User: The target is DUF4160 domain-containing protein: MPTIRGFEKKKGFRFFFTSHDRGEEPHIHAEGSGGIMKVLLKDLSVEYSRGLTYSEERKILEIVERNRGFFIEEWRKFFKEK

The starting nanobody, numbered sequentially, is: QVQLQESGGGLVQAGGSLRLSCAASGNLSNINNTGWYRQAPGKEREFVAGIHRTGFTGYADSVKGRFTISRDNAKNTVYLQMNSLKPEDTAVYYCAVKIDRDGGGGGHETYWGQGTQVTVSS

Predicted starting complex, target first:
Amino acid sequence: MPTIRGFEKKKGFRFFFTSHDRGEEPHIHAEGSGGIMKVLLKDLSVEYSRGLTYSEERKILEIVERNRGFFIEEWRKFFKEK
Amino acid sequence: QVQLQESGGGLVQAGGSLRLSCAASGNLSNINNTGWYRQAPGKEREFVAGIHRTGFTGYADSVKGRFTISRDNAKNTVYLQMNSLKPEDTAVYYCAVKIDRDGGGGGHETYWGQGTQVTVSS
Repeated sequence: MPTIRGFEKKKGFRFFFTSHDRGEEPHIHAEGSGGIMKVLLKDLSVEYSRGLTYSEERKILEIVERNRGFFIEEWRKFFKEK
Repeated sequence: QVQLQESGGGLVQAGGSLRLSCAASGNLSNINNTGWYRQAPGKEREFVAGIHRTGFTGYADSVKGRFTISRDNAKNTVYLQMNSLKPEDTAVYYCAVKIDRDGGGGGHETYWGQGTQVTVSS
């Protein structure tokens, strides 16, 4: 069963990654308002987005940018990567 | 099929400015992201700046406050204005686009330009 690493909600969005993400480029999932988005941490590019308005996508991207270093560090800890 | 052409590189003294252009042609439907990346000799390619279809812009910490990314949709061109240049900014600069060919289902295509050299002398 996958293990979920979830973070405190920010502006109504839940941020997380799971054990299924092992070996991938570091990224973060965001969900809320019936939608979901996957953002790469290296360049803030969007891998996919579904069910979100442009305004919601912008809010998620702003949050990811502000927390980029924290999410990268949490990714390394969760997957025990150097 | 997408082609990207960078231009605007060159040699400039520290403290100077350059503006890079990334002109896109071909099938340009559904561009999600356009970004600038750079690679100095002996280093890995690193992210510099990006612009998302929503208008969100993001920057590497090393260039914040000095570089600005912008987009002219009528010309299918993305720019990188580089001010207060330092010798550490010396690199080949590449633009890249991510295009959603799969209607948001995660099927992206990424296209890269050939690169333009930026050299900042002390």

Expert: All structures and binding effects discussed here are computed, not measured in a laboratory.

User: The binder's K98, in CDR3, rests against target S45 and hydrogen-bonds to it. Is K98->I predicted to be an improvement or a regression?

Expert: Neither; it performs about on par, so K98 stays. Isoleucine only grazes target S45 and V46. Binder H108 loses a backbone hydrogen bond to target E47 while binder N32 gains one to target V46, which may even things out.

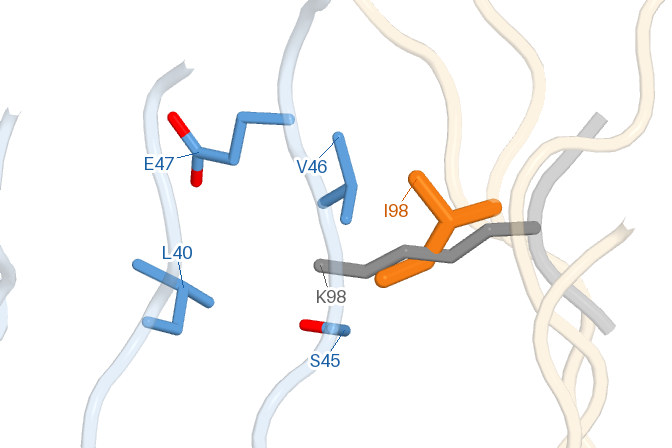
K98->I near target S45 and V46, with the old side chain gray, the new one orange and target residues blue. These views use one predicted model apiece and draw its polar contacts as dashes; the discussion ignores those that don't recur across predictions.

User: In CDR2, F56 lies against target L44, L61, E62 and E65. Briefly, F56->S and predicted binding?

Expert: Impairs it. Of those partners, serine keeps only L61. A new salt bridge from binder K64 to target E65 apparently cannot make up for the ring that covered both leucines.

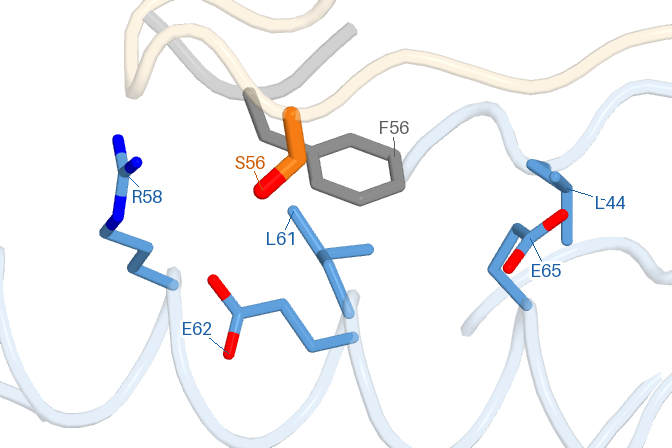
F56->S beside target L44, L61, E62 and E65.

User: With F56->R at that same patch, is the binder expected to become less sticky?

Expert: Yes, much less, and no reliable bound arrangement emerges. Despite the nearby glutamates, the target's leucines probably call for a hydrophobic partner rather than a charge.

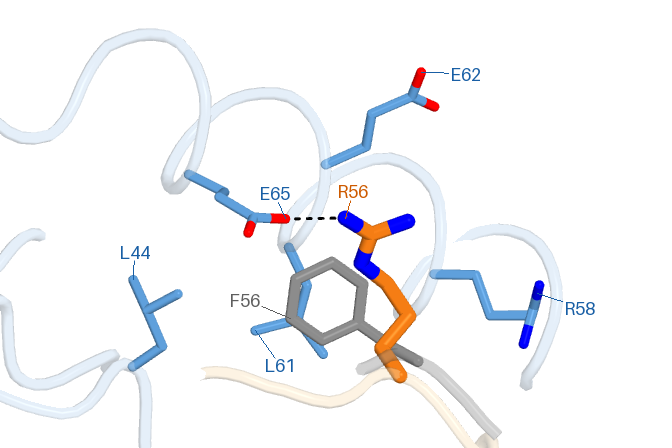
F56->R beside target L44, L61, E62 and E65.

User: Besides F56, CDR2 has R53, which touches target Y54 and salt-bridges to E57, and G58, which skims target L44 and E65. What is the predicted effect of R53->H + F56->N + G58->Y?

Expert: Negative, strongly. There is no trustworthy pose to read contacts from. Losing F56 is a plausible cause, but these replacements cannot be separated.

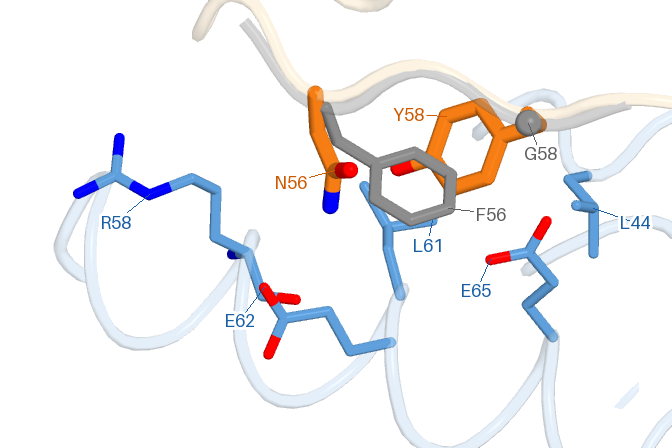
F56->N + G58->Y, laid onto the earlier design's pose, near target L44, L61 and E65.

User: Binder H52 contacts target V46 and L61, while binder Y59 and G104 brush target E65 and Y48, respectively. Any predicted penalty from H52->V + Y59->S + G104->F?

Expert: Yes, a large one. Valine keeps L61 but not V46, serine still brushes E65, and phenylalanine reaches target R50. Despite new polar contacts elsewhere, binder R53 and T54 lose packing against the target helix, suggesting that CDR2 sits less snugly.

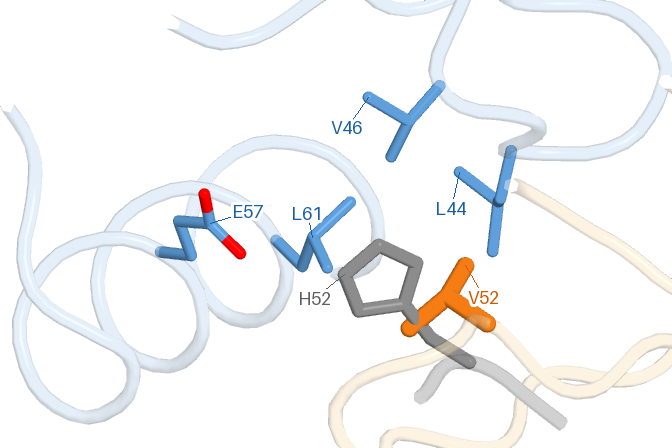
H52->V near target V46 and L61.

User: Next to R53, binder T54 touches target Y54, E57 and R58, with a backbone hydrogen bond to R58. Say whether R53->S + T54->G raises predicted binding.

Expert: It doesn't; it lowers it. Serine finds no stable partner and glycine only grazes target R58. Trimming both side chains probably removes too much of the hold on this helix.

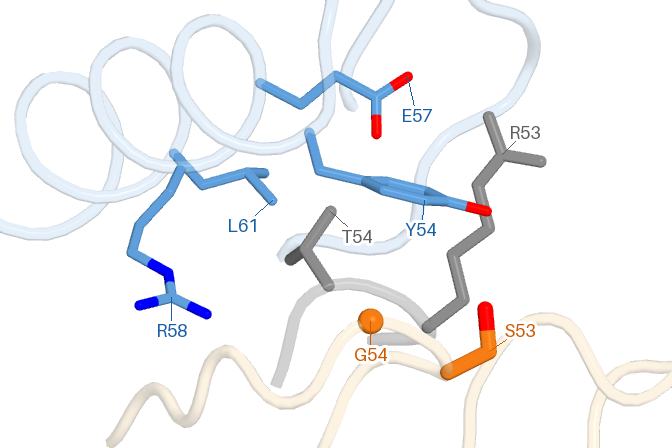
R53->S + T54->G facing target Y54, E57 and R58.

User: At that same helix contact, is T54->V alone a predicted improvement or regression?

Expert: A regression. Valine keeps all of threonine's contacts, so they don't explain it. With a methyl in place of the hydroxyl, it may suit the charged surroundings less well.

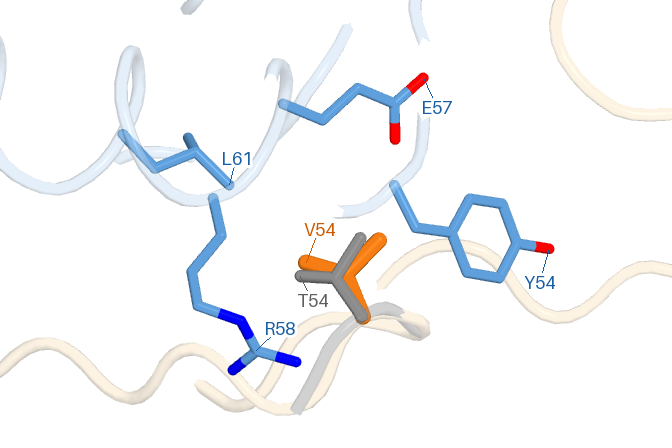
T54->V facing target Y54, E57 and R58.

User: And T54->I there: what does it do to modelled binding?

Expert: Impairs it. Isoleucine keeps the backbone bond but no longer nestles against target R58, and binder H52 and R53 lose contact with target L61 and Y54, respectively. Its bulk may push the loop away.

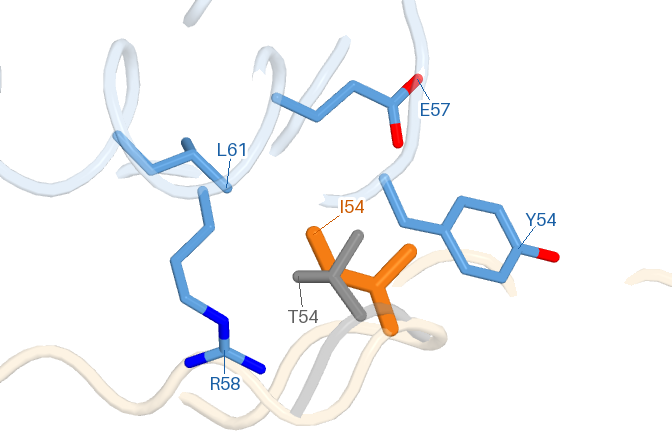
T54->I facing target Y54, E57, R58 and L61.

User: With T54->S at that spot, does the binder become less sticky in the predictions?

Expert: No, it becomes stickier, and this mutant is now the running best. Serine lies against target Y54 and R58 without gaining any contact. Given valine and isoleucine, a small side chain with a hydroxyl seems to fit best.

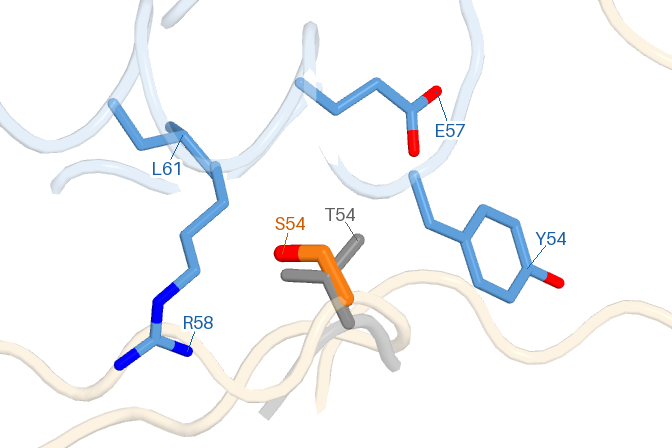
T54->S facing target Y54, E57 and R58.

User: Binder R53 pairs with target E57 and touches Y54, and binder G104 skims target Y48. What is the expected effect of R53->Y + G104->L?

Expert: Positive, so both join S54 in the running best. Tyrosine lies against target Y54 and E57 and hydrogen-bonds to E57, while leucine only skims Y48. Target R58 now leans on binder F56 instead of S54. This mutant alone cannot tell which replacement helps.

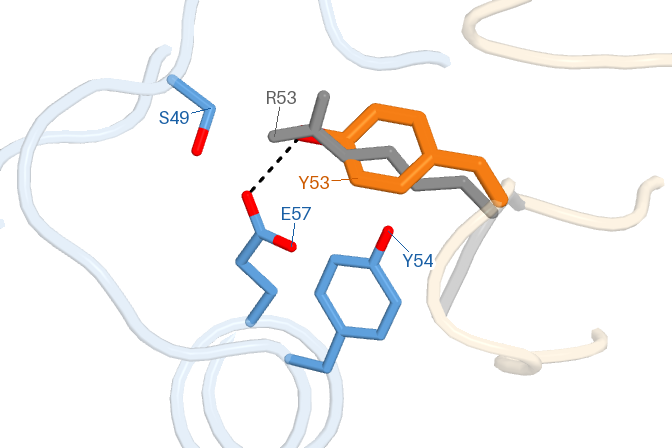
R53->Y near target Y54 and E57.

User: Binder Y53 now bonds to target E57, while binder G55 and L104 graze target R58 and Y48, respectively. Any predicted penalty from Y53->F + G55->A + L104->E?

Expert: Yes, a heavy one. Phenylalanine keeps target Y54 but has no hydroxyl for E57, alanine makes no lasting contact, and glutamate just grazes Y48. The lost hydrogen bond may matter, as may the loop flexibility lost with glycine.

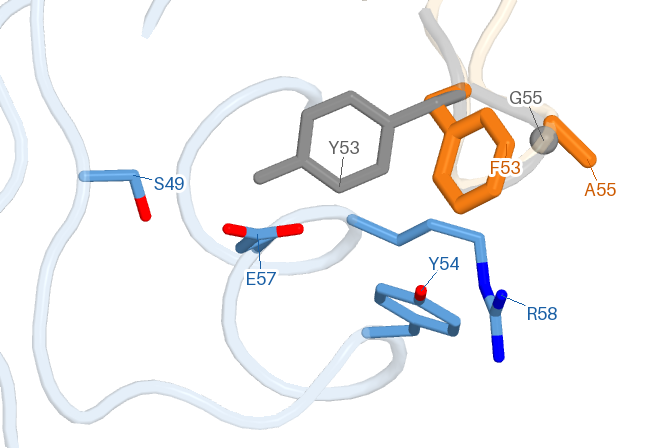
Y53->F + G55->A near target Y54, E57 and R58.

User: Binder N32, in CDR1, brushes target V46, and binder G105 brushes target Y48. Say whether N32->K + Y53->F + G105->M raises computed binding.

Expert: It doesn't; it lowers it sharply. Methionine settles against target Y48 and lysine grazes E57, but position 53 again loses E57, and binder H108 lets go of target E47. Those polar losses probably outweigh the new packing.

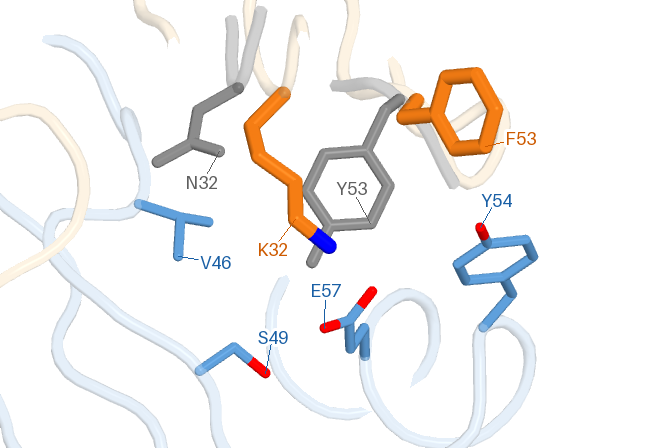
N32->K + Y53->F near target V46, Y54 and E57.

User: Binder Y53 and S54 hold the helix at target Y54, E57 and R58, and binder K98 now bonds to target D43 and S45. Is Y53->L + S54->T + K98->R a predicted improvement or regression?

Expert: A large regression. Leucine touches only target Y54, threonine resumes its old contacts, and arginine pairs with target E47 instead. Threonine has already trailed serine, and position 53 again lacks a bond to E57, so both may contribute.

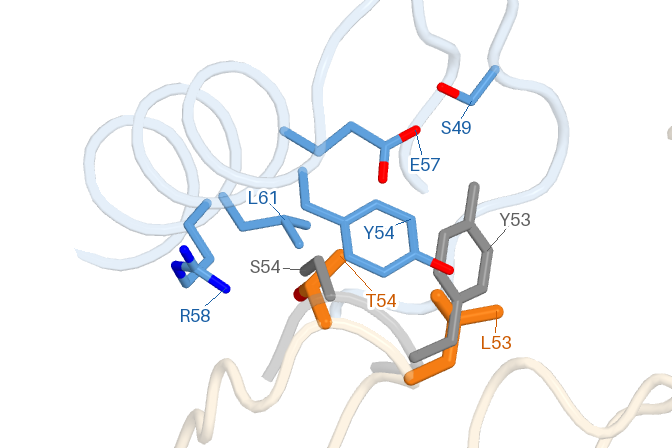
Y53->L + S54->T facing target Y54, E57 and R58.

User: Binder N32 and G55 make only glancing contact with target V46 and R58, respectively. Briefly, N32->H + G55->L and predicted binding?

Expert: Impairs it greatly. Histidine gains a hydrogen bond to the V46 backbone and leucine still skims R58, so the contacts don't account for it. The loop may need glycine at 55, though no mutant tests that alone.

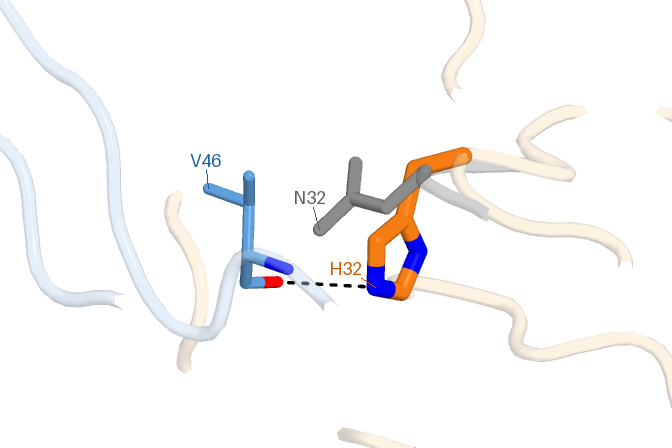
N32->H beside target V46.

User: Binder G58 only grazes target L44 and E65. With G58->Y, is the binder expected to become less sticky?

Expert: Yes, less sticky. Tyrosine reaches target D43, L44 and E65 and hydrogen-bonds to R68. However, binder Y37 loses packing with D43, F56 with target R58, and Y59 its backbone bond to E65. The ring seems to displace its neighbors.

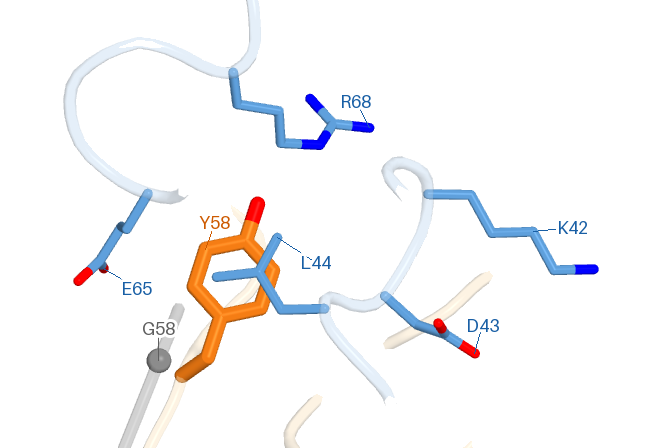
G58->Y among target D43, L44, E65 and R68.

User: Binder S54 meets target Y54 and R58, G105 skims target Y48, and H108 bonds to the target E47 backbone. What is the predicted effect of S54->P + G105->S + H108->F?

Expert: Strongly negative. Proline loses the backbone bond to R58, and serine brushes E47 and Y48. Phenylalanine touches target L40, S45 and E47 without histidine's hydrogen bond. Binder H52 and F56 also shed contacts, so proline may distort CDR2, though it isn't tested alone.

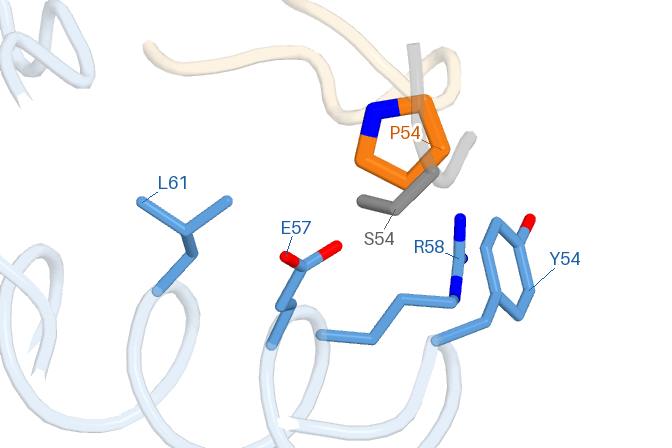
S54->P facing target Y54, E57 and R58.

User: Binder Y53 touches target Y54 and bonds to E57. Any predicted penalty from Y53->R?

Expert: None, and no real bonus either, so Y53 stays. Arginine keeps Y54 and salt-bridges to E57, so either way of engaging the glutamate seems to serve. This hints that the earlier gain came from L104, although its contacts don't show why.

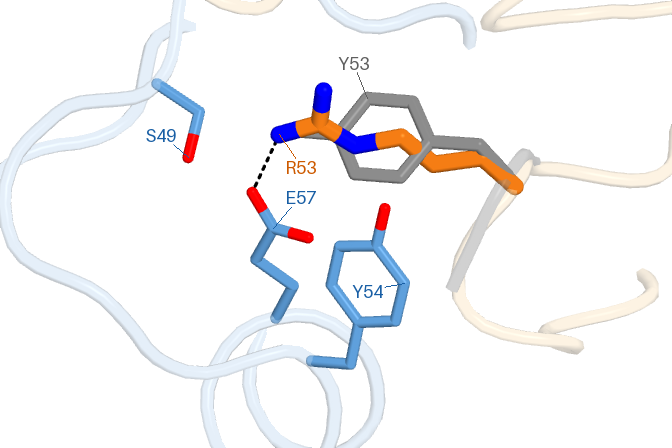
Y53->R near target Y54 and E57.

User: Binder N32 and L104 still only brush target V46 and Y48, and Y53 holds target E57. Say whether N32->Y + Y53->R + L104->R raises predicted binding.

Expert: It does, giving a new running best. Y32 lies along target V46, Y48 and S49 and hydrogen-bonds to the S49 backbone. R53 pairs with target E57, R104 makes a backbone hydrogen bond with target R50, and binder K98 gains a salt bridge to target E47. Since Y53->R alone is neutral, the gain probably comes from position 32, 104 or both, extending the hold along the target's strand.

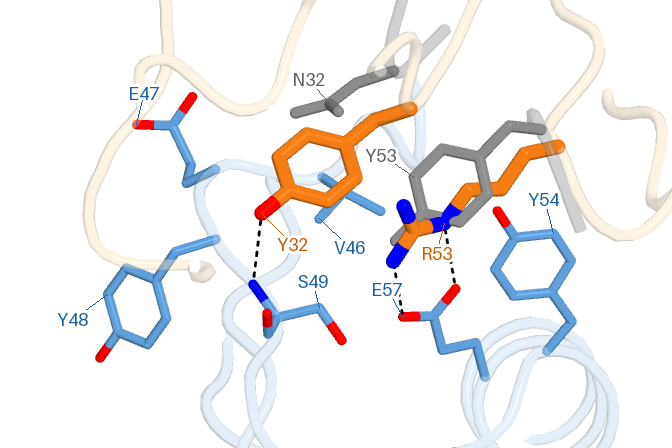
N32->Y + Y53->R near target V46, Y48, S49, Y54 and E57.

User: Binder K98 now bonds to target S45 and E47. Is K98->G a predicted improvement or regression?

Expert: A regression, so K98 stays. Glycine makes no stable contact, and binder H108 loses a hydrogen bond to E47. Since isoleucine is tolerated in the starting design, side-chain bulk may matter here as well as charge.

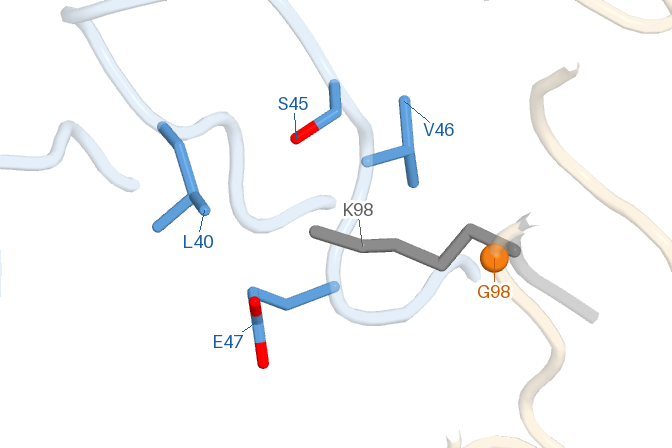
K98->G near target S45 and E47.

User: Which design comes out best overall?

Expert: The one carrying N32->Y + T54->S + G104->R, with a confidently modelled interface and far better predicted binding than the start: QVQLQESGGGLVQAGGSLRLSCAASGNLSNIYNTGWYRQAPGKEREFVAGIHRSGFTGYADSVKGRFTISRDNAKNTVYLQMNSLKPEDTAVYYCAVKIDRDGRGGGHETYWGQGTQVTVSS

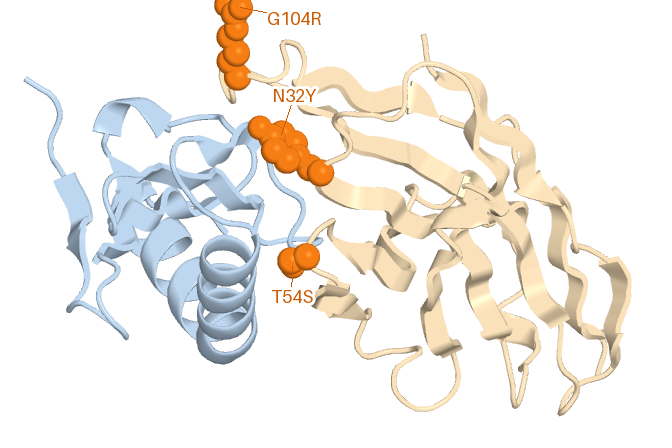
The final complex, with the target pale blue, the binder pale orange and side chains that differ from the start as orange spheres.

User: What does this target want from a binder?

Expert: Against the target's helix, the predictions favor phenylalanine at binder position 56, covering target L61 and nearby L44, and a small hydroxyl-bearing serine at 54. Position 53 does best with arginine or tyrosine, which touch target Y54 and bond to E57, with H52 alongside.

Along the target's S45 to R50 stretch, they favor hydrogen-bonding side chains: lysine at binder 98, histidine at 108, and tyrosine at 32 with arginine at 104, a pair only assessed together. Binder N33, Y37 and F47 also contact the target but are never varied.

The predictions argue against serine or arginine at 56, valine or isoleucine at 54, tyrosine at 58 and glycine at 98. On weaker evidence from combined replacements, they also favor keeping G55 and avoiding side chains at 53 that cannot bond to target E57.